Q: What is the target, and where is the site?

A: It is an HMA (heavy-metal-associated) domain-containing protein from Alphaproteobacteria. The site spans a cysteine-bearing loop, the helix after it, and a nearby strand and loop rich in acidic residues. The binder is a nanobody.

Q: The target sequence is MKKFKNAILMTTLLIGLSLTSNMAFANTPSQALVTVNGLVCDFCARALDKVFTKQEAVEDIDVNLDTKLITIDFKPEQSLEEEKIKELITDSGYDVVDVEFKE

The starting nanobody is QVQLVESGGGLVQVGGSLRLSCVVSGSISDDYDIGWYRQAPGKRREMVADITSDGSTDYAGSVKGRFTISRDNAKKTSYLQMNNVKPEDTGVYYCRLVGYNIYWGQGTQVTVSS

Predicted starting complex, target first:
């Protein structure tokens, strides 16, 4: 998941026998980047905005259907499971192509 | 396409008043929700006020009774009336439109001085 973190670890010249990078697993993601397909409508973002802002873990949502990207920002120390994200988006009429979590 | 332009920011004394405007331009239906958000230095961006297409309003607890959101659909403009401002109201104020996509303006600076 943390590609830039892995590159940094390689630069530090660690002889580490696997322990130094494992500390990152304790962190919750700060974002989910969701790529979607599906029909677009004149007011599609309202439904997604309402559905996701009802989730206590969600701080903000961005919807750009021209690029087919939904960005979900989580509150500190909170997140949504991928399965829940897929459910909410699919129930809104979109196909989920990919979900990528960011730290 | 759709653009949001905020105006009316600036310096205001504690206890004073300021009115922000957000003008929506571009090809868009009138069926959208619009809101105001703010970001103070070193803090997360937070919702301040929201007004739906049918005129329903919602406010953050920290601004209730002091700020009023309104909209003029004929002018495609939202207003945020800020009364009795406090130092914690300092920040960049953004309008956010929820329609086909979610759109943001570039922001206008509000600085509350004593």
């Amino acid at each position: 998941m943390k590609k830039f973190k892995n590159a940094i670890l390689m630069t530090t010249l660690l002889i580490g026998l696997s322990l130094t990078s494992n500390m990152a697993f304790a962190n919750t993601p700060s974002q989910a980047l969701v790529t979607v397909n599906g029909l677009v409508c004149d007011f599609c973002a309202r439904a997604l905005d309402k559905v996701f802002t009802k989730q206590e873990a969600v701080e903000d949502i961005d919807v750009n259907l021209d690029t087919k990207l939904i960005t979900i920002d989580f509150k500190p120390e909170q997140s949504l499971e991928e399965e829940k994200i897929k459910e909410l988006i699919t129930d809104s009429g979109y196909d989920v192509v990919d979900v990528e979590f960011k730290e | 396409q759709v653009q949001l332009v905020e105006s009316g920011g600036g310096l205001v004394q504690v206890g004073g008043s300021l009115r922000l405007s957000c003008v929506v331009s571009g090809s868009i239906s009138d069926d959208y929700d619009i809101g105001w958000y703010r970001q103070a230095p070193g803090k997360r961006r937070e919702m301040v006020a929201d007004i739906t297409s049918d005129g329903s309003t919602d406010y953050a607890g920290s601004v209730k009774g002091r700020f009023t959101i309104s909209r003029d659909n004929a002018k495609k403009t939202s207003y945020l009336q800020m009364n009795n401002v406090k130092p914690e109201d300092t920040g960049v104020y953004y309008c956010r439109l929820v329609g086909y996509n979610i759109y943001w303006g570039q922001g206008t600076q509000v600085t509350v001085s004593s």

How do they meet?

A: The complexes are predicted structures, and every binding effect is computed from them, not measured. Numbering runs sequentially along each chain, without an antibody scheme. The binder's CDR3 makes most of the contacts, reaching the target's Val40 to Asp49 and Asp60 to Asp66, while CDR1 touches the target's Phe43 and Arg46. Each round mutates the parent, meaning the best design so far.

Q: How does I102K, in CDR3, compare with the parent?

A: It falls far short in predicted affinity. The binder's Ile102 packs against the target's Ile61, Asp62 and Val63, with a backbone hydrogen bond to Val63. With lysine, no reliable complex emerges. A charged tip probably suits this partly hydrophobic patch poorly.

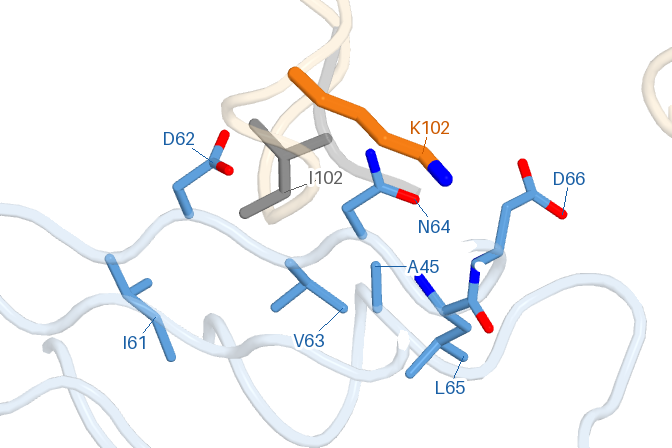
I102K overlaid on the parent's pose near Ile61, Asp62 and Val63, with the old side chain gray, the new one orange and target residues blue. Throughout, dashed lines are the polar contacts of just the one model drawn; a bond that most other predictions lack is treated as absent in the text.

Q: Is the binder improved by N101S, one position earlier?

A: It appears not; predicted binding worsens greatly. The binder's Asn101 rests on the target's Asn64 and hydrogen-bonds to Asp66 and the Leu65 backbone. Serine keeps only the Leu65 bond, perhaps because it is too short for the rest.

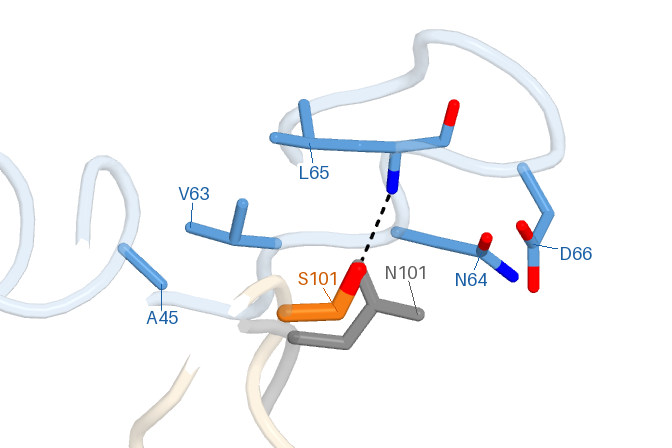
N101S beside the target's Asn64, Leu65 and Asp66.

Q: Does Y100K, also in CDR3, make a weaker binder?

A: Not weaker; it is predicted to be stronger, and becomes the parent. Tyrosine packs on the target's Val40, Cys41 and Leu65. Lysine retains the Val40 and Leu65 contacts and a backbone bond to Asp42, and adds a salt bridge to Asp66. Its hydrocarbon stem apparently does enough packing while its tip answers the target's negative charge.

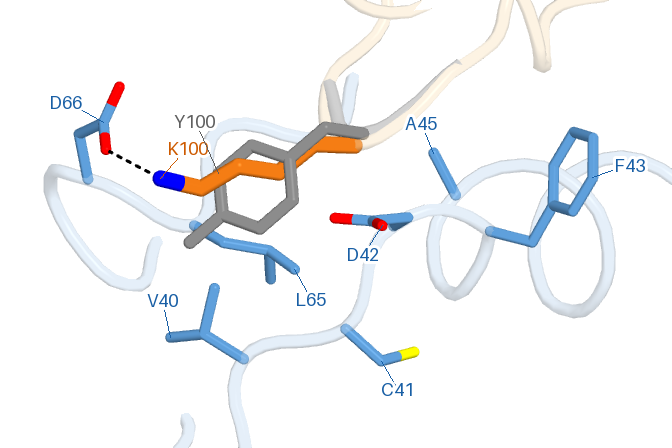
Y100K among the target's Val40, Asp42, Leu65 and Asp66.

Q: Which way does I102A shift affinity?

A: Sharply downward, by prediction. In this parent, Ile102 lies against the target's Asp49, Ile61 and Val63. The alanine variant has no dependable pose, which suggests that a methyl group fills too little of that space.

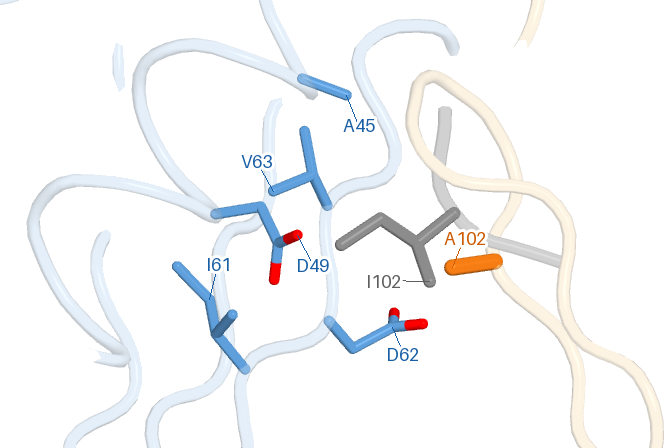
I102A overlaid on the parent's pose near the target's Asp49, Ile61 and Val63.

Q: Can D31R, in CDR1, be regarded as beneficial?

A: Yes, it is predicted to help, and it is carried forward with Y100K. Both side chains touch the target's Phe43, but arginine also forms a salt bridge with Asp42. Replacing a negative charge with a positive one near that acid plausibly explains the gain. The binder's Ser29 and Ser53 also come into contact with this loop.

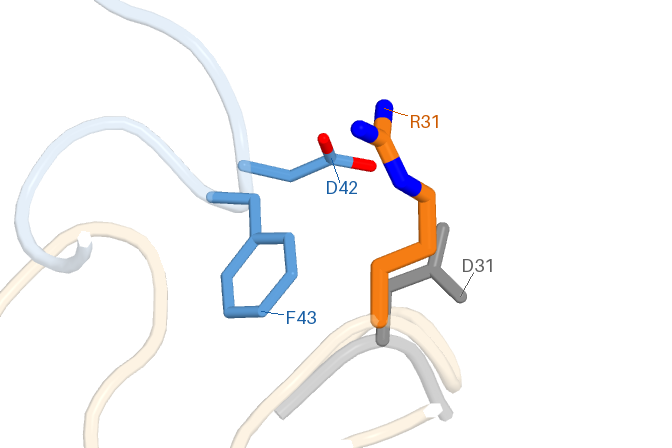
D31R next to the target's Asp42 and Phe43.

Q: How does N101T measure up to the parent?

A: Its computed affinity is far lower. Threonine keeps asparagine's contact with the target's Asn64 and its bond to the Leu65 backbone, but loses the Val63 contact and the Asp66 bond. Like serine, it seems an inadequate substitute for the longer amide.

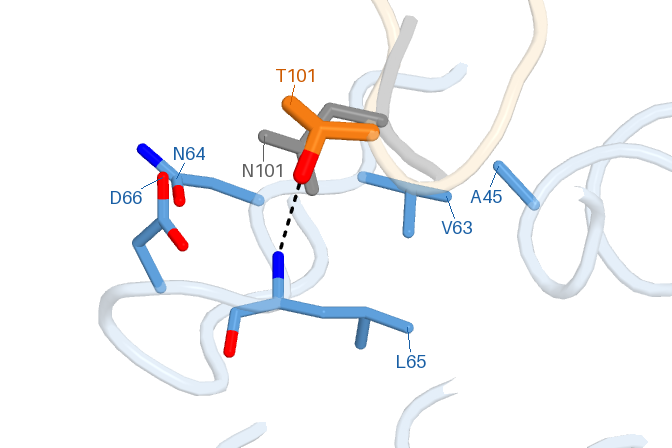
N101T alongside the target's Val63, Asn64, Leu65 and Asp66.

Q: Does I102Y improve the binder?

A: It appears not; predicted binding is much worse. Isoleucine's packing against the target's Asp49, Ile61 and Val63 gives way to an uncertain pose. The large ring and its polar hydroxyl may be hard to accommodate, though there are no trustworthy new contacts to confirm this.

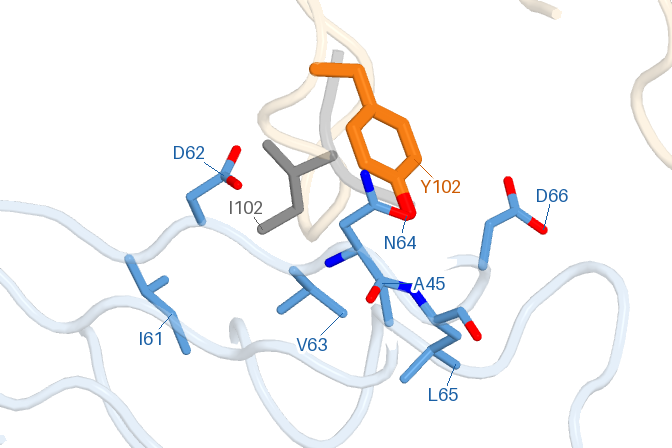
I102Y overlaid on the parent's pose near the target's Ile61, Asp62 and Val63.

Q: Does N101H weaken binding?

A: Yes, greatly, according to the prediction. Yet histidine preserves asparagine's hydrogen bonds to the target's Leu65 backbone and Asp66, and packs along Asn64 to Asp66, giving up only Val63. The contacts do not explain so large a drop; exact size and geometry may matter as much as having the bonds.

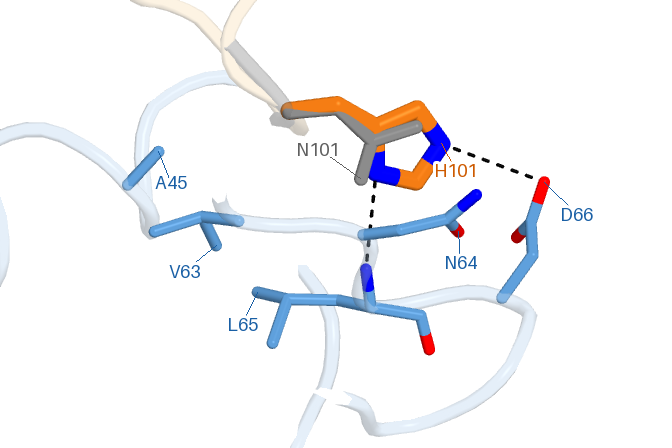
N101H against the target's Asn64, Leu65 and Asp66.

Q: In which direction does R96K, at the base of CDR3, move affinity?

A: Downward; affinity likely drops. Both residues form a salt bridge with the target's Asp49, so the local contacts leave the cause unclear. Arginine's broader charged group may fit better. In the variant, the binder's framework Arg44 also sits near the target's Lys75, a possibly repulsive pairing.

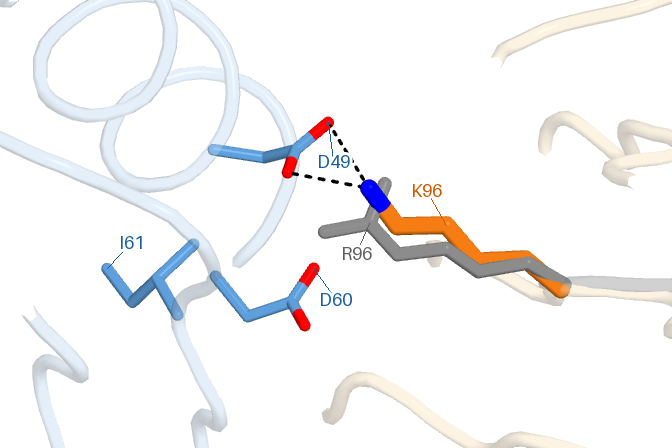
R96K near the target's Asp49, Asp60 and Ile61.

Q: Is V98W, in CDR3, beneficial for engaging the target?

A: Yes, modelled binding improves, and this becomes the parent. Valine packs on the helix at the target's Ala45, Arg46 and Asp49. Tryptophan leaves Ala45, but covers the other two and hydrogen-bonds to Asp49. A broad ring with a hydrogen-bond donor seems well suited here. Other shifts may contribute: the binder's Asp50 gains a salt bridge to the target's Arg46, although the binder's Arg45 loses one to the target's Asp60.

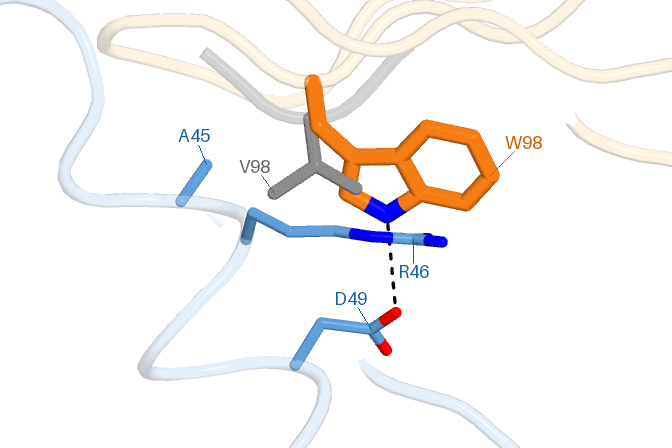
V98W by the target's Ala45, Arg46 and Asp49.

Q: How does K100F compare with the parent?

A: It falls short in predicted affinity. Phenylalanine keeps the packing on the target's Val40, Cys41 and Leu65 and the backbone bond to Asp42. It touches Asp66 but cannot form lysine's salt bridge. Together with the tyrosine comparison, this suggests that charge is worth more here than an aromatic ring.

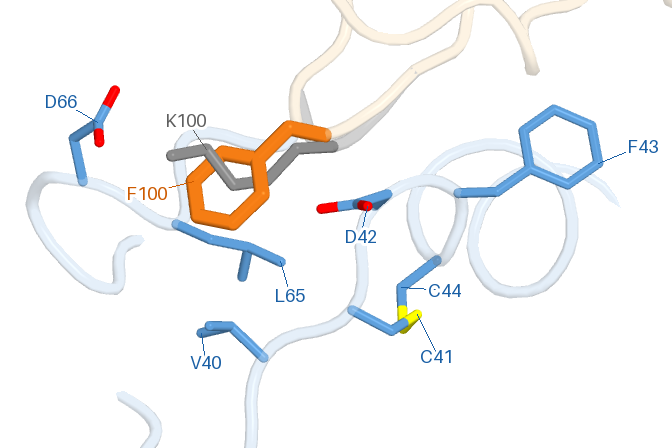
K100F among the target's Val40, Cys41, Asp42, Leu65 and Asp66.

Q: Is the binder improved by N101E?

A: It appears not; computed binding deteriorates badly, and the pose becomes unreliable. Asparagine can donate hydrogen bonds to the target's Asp66 and Leu65 backbone. Glutamate normally cannot, and its charge would probably repel Asp66.

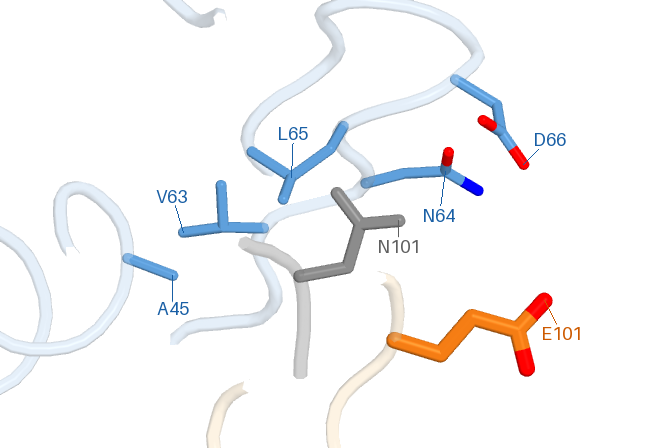
N101E near the target's Asn64, Leu65 and Asp66.

Q: Does N101A make a weaker binder?

A: Yes, a much weaker one is predicted. Alanine touches only the target's Val63, losing the Asn64 contact and both hydrogen bonds. The binder's Lys100 also loses its salt bridge to Asp66, so Asn101 may help position its neighbor.

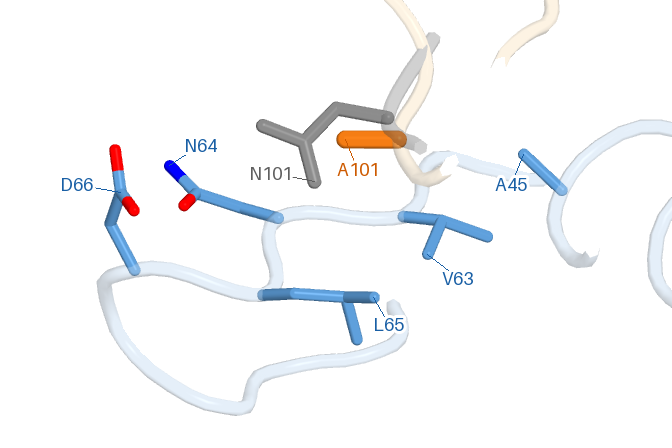
N101A beside the target's Val63, Asn64, Leu65 and Asp66.

Q: Which way does N101G shift affinity?

A: Steeply downward in the prediction. Both of asparagine's hydrogen bonds disappear, and glycine only grazes the target's Ala45, Val63 and Leu65. The binder's Lys100 switches its salt bridge from Asp66 to Asp42, losing its Val40 contact and its backbone bond to Asp42. Added flexibility may let the loop slip.

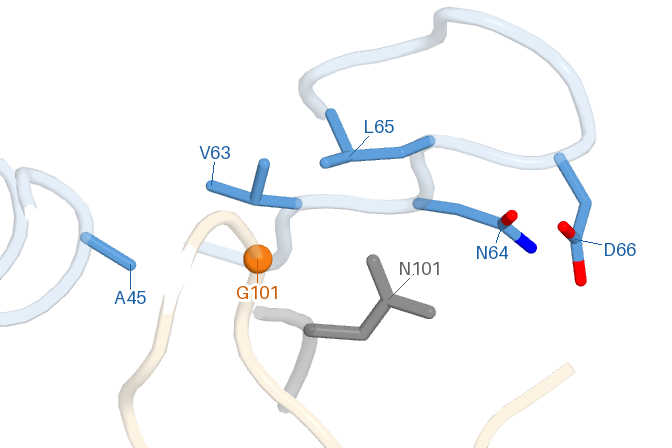
N101G near the target's Ala45, Val63 and Leu65.

Q: Can W98Y be regarded as beneficial?

A: No, it is predicted to be detrimental. Like tryptophan, tyrosine packs on the target's Arg46 and Asp49 and hydrogen-bonds to Asp49, and it even adds Ala45. The contacts alone do not account for the decline, though tryptophan's larger ring may cover the helix better.

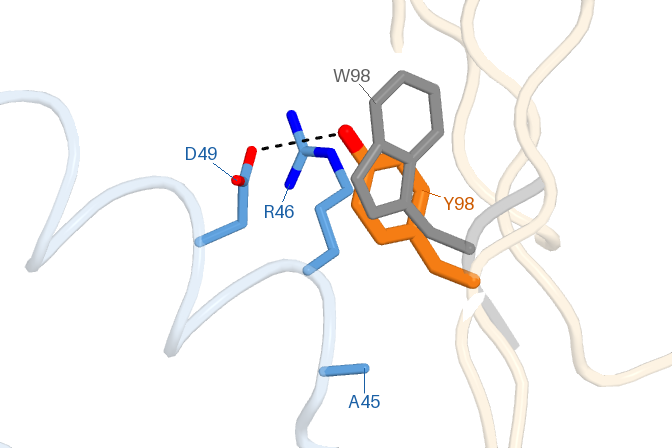
W98Y against the target's Ala45, Arg46 and Asp49.

Q: How does I102F compare with the parent?

A: Its predicted affinity is lower. Phenylalanine retains isoleucine's contacts with the target's Ile61 to Val63, including the backbone bond, and also reaches Ala45 and Asp49. However, the binder's Asp33 loses its salt bridge to Arg46, and the binder's Gly99 its backbone bond to Cys44. The ring apparently fits at the expense of contacts elsewhere.

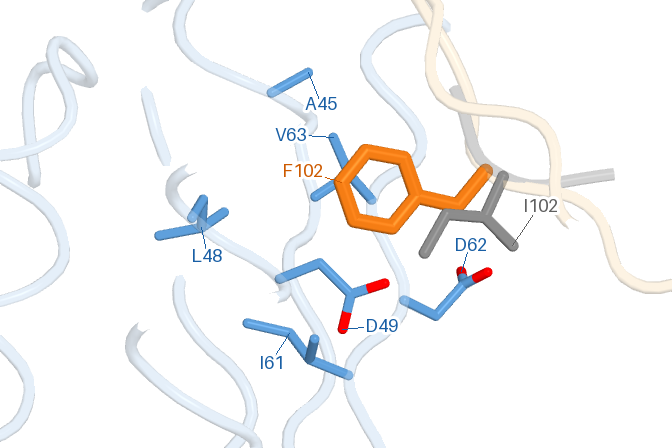
I102F among the target's Ala45, Asp49, Ile61, Asp62 and Val63.

Q: Which design is best overall?

A: The one carrying Y100K, D31R and V98W, predicted to bind far better than the start, with a confidently modelled interface.

Its sequence is QVQLVESGGGLVQVGGSLRLSCVVSGSISDRYDIGWYRQAPGKRREMVADITSDGSTDYAGSVKGRFTISRDNAKKTSYLQMNNVKPEDTGVYYCRLWGKNIYWGQGTQVTVSS

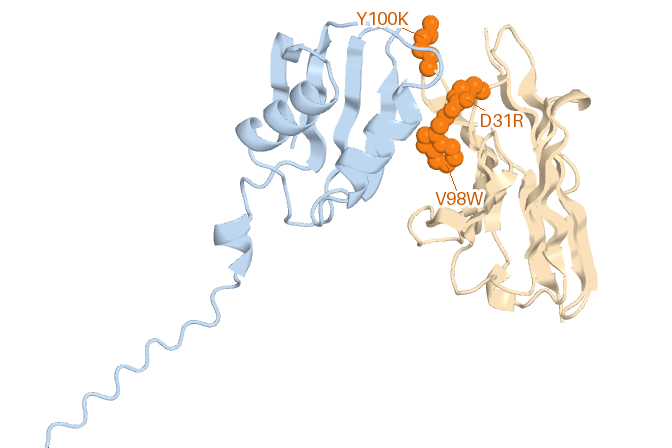
The final complex, with the target pale blue, the binder pale orange and the mutated side chains as orange spheres.

Q: What does this target want from a binder?

A: The predictions favor a closely fitted CDR3. The binder's Asn101 and Ile102 are the most sensitive positions tested. Position 101 wants asparagine's small amide, bonding to the target's Leu65 backbone and Asp66; smaller, bulkier and acidic replacements all fare far worse. Position 102 wants a medium-sized hydrophobic side chain against the target's Ile61 to Val63. Phenylalanine carries a cost there, and alanine, lysine and tyrosine a much larger one.

Around that pair, positive charge is favored near the target's acids: the binder's Lys100 by Asp66, Arg96 by Asp49 and Asp60, and Arg31 near Asp42, although that last salt bridge is absent from the final model, where Arg31 rests on Phe43. The binder's Trp98 is preferred against the helix, and its Asp33 and Asp50 pair with the target's Arg46.

The predictions also argue against aromatics at position 100 and against seemingly conservative swaps such as R96K and W98Y, which keep their contacts but still lose modelled affinity.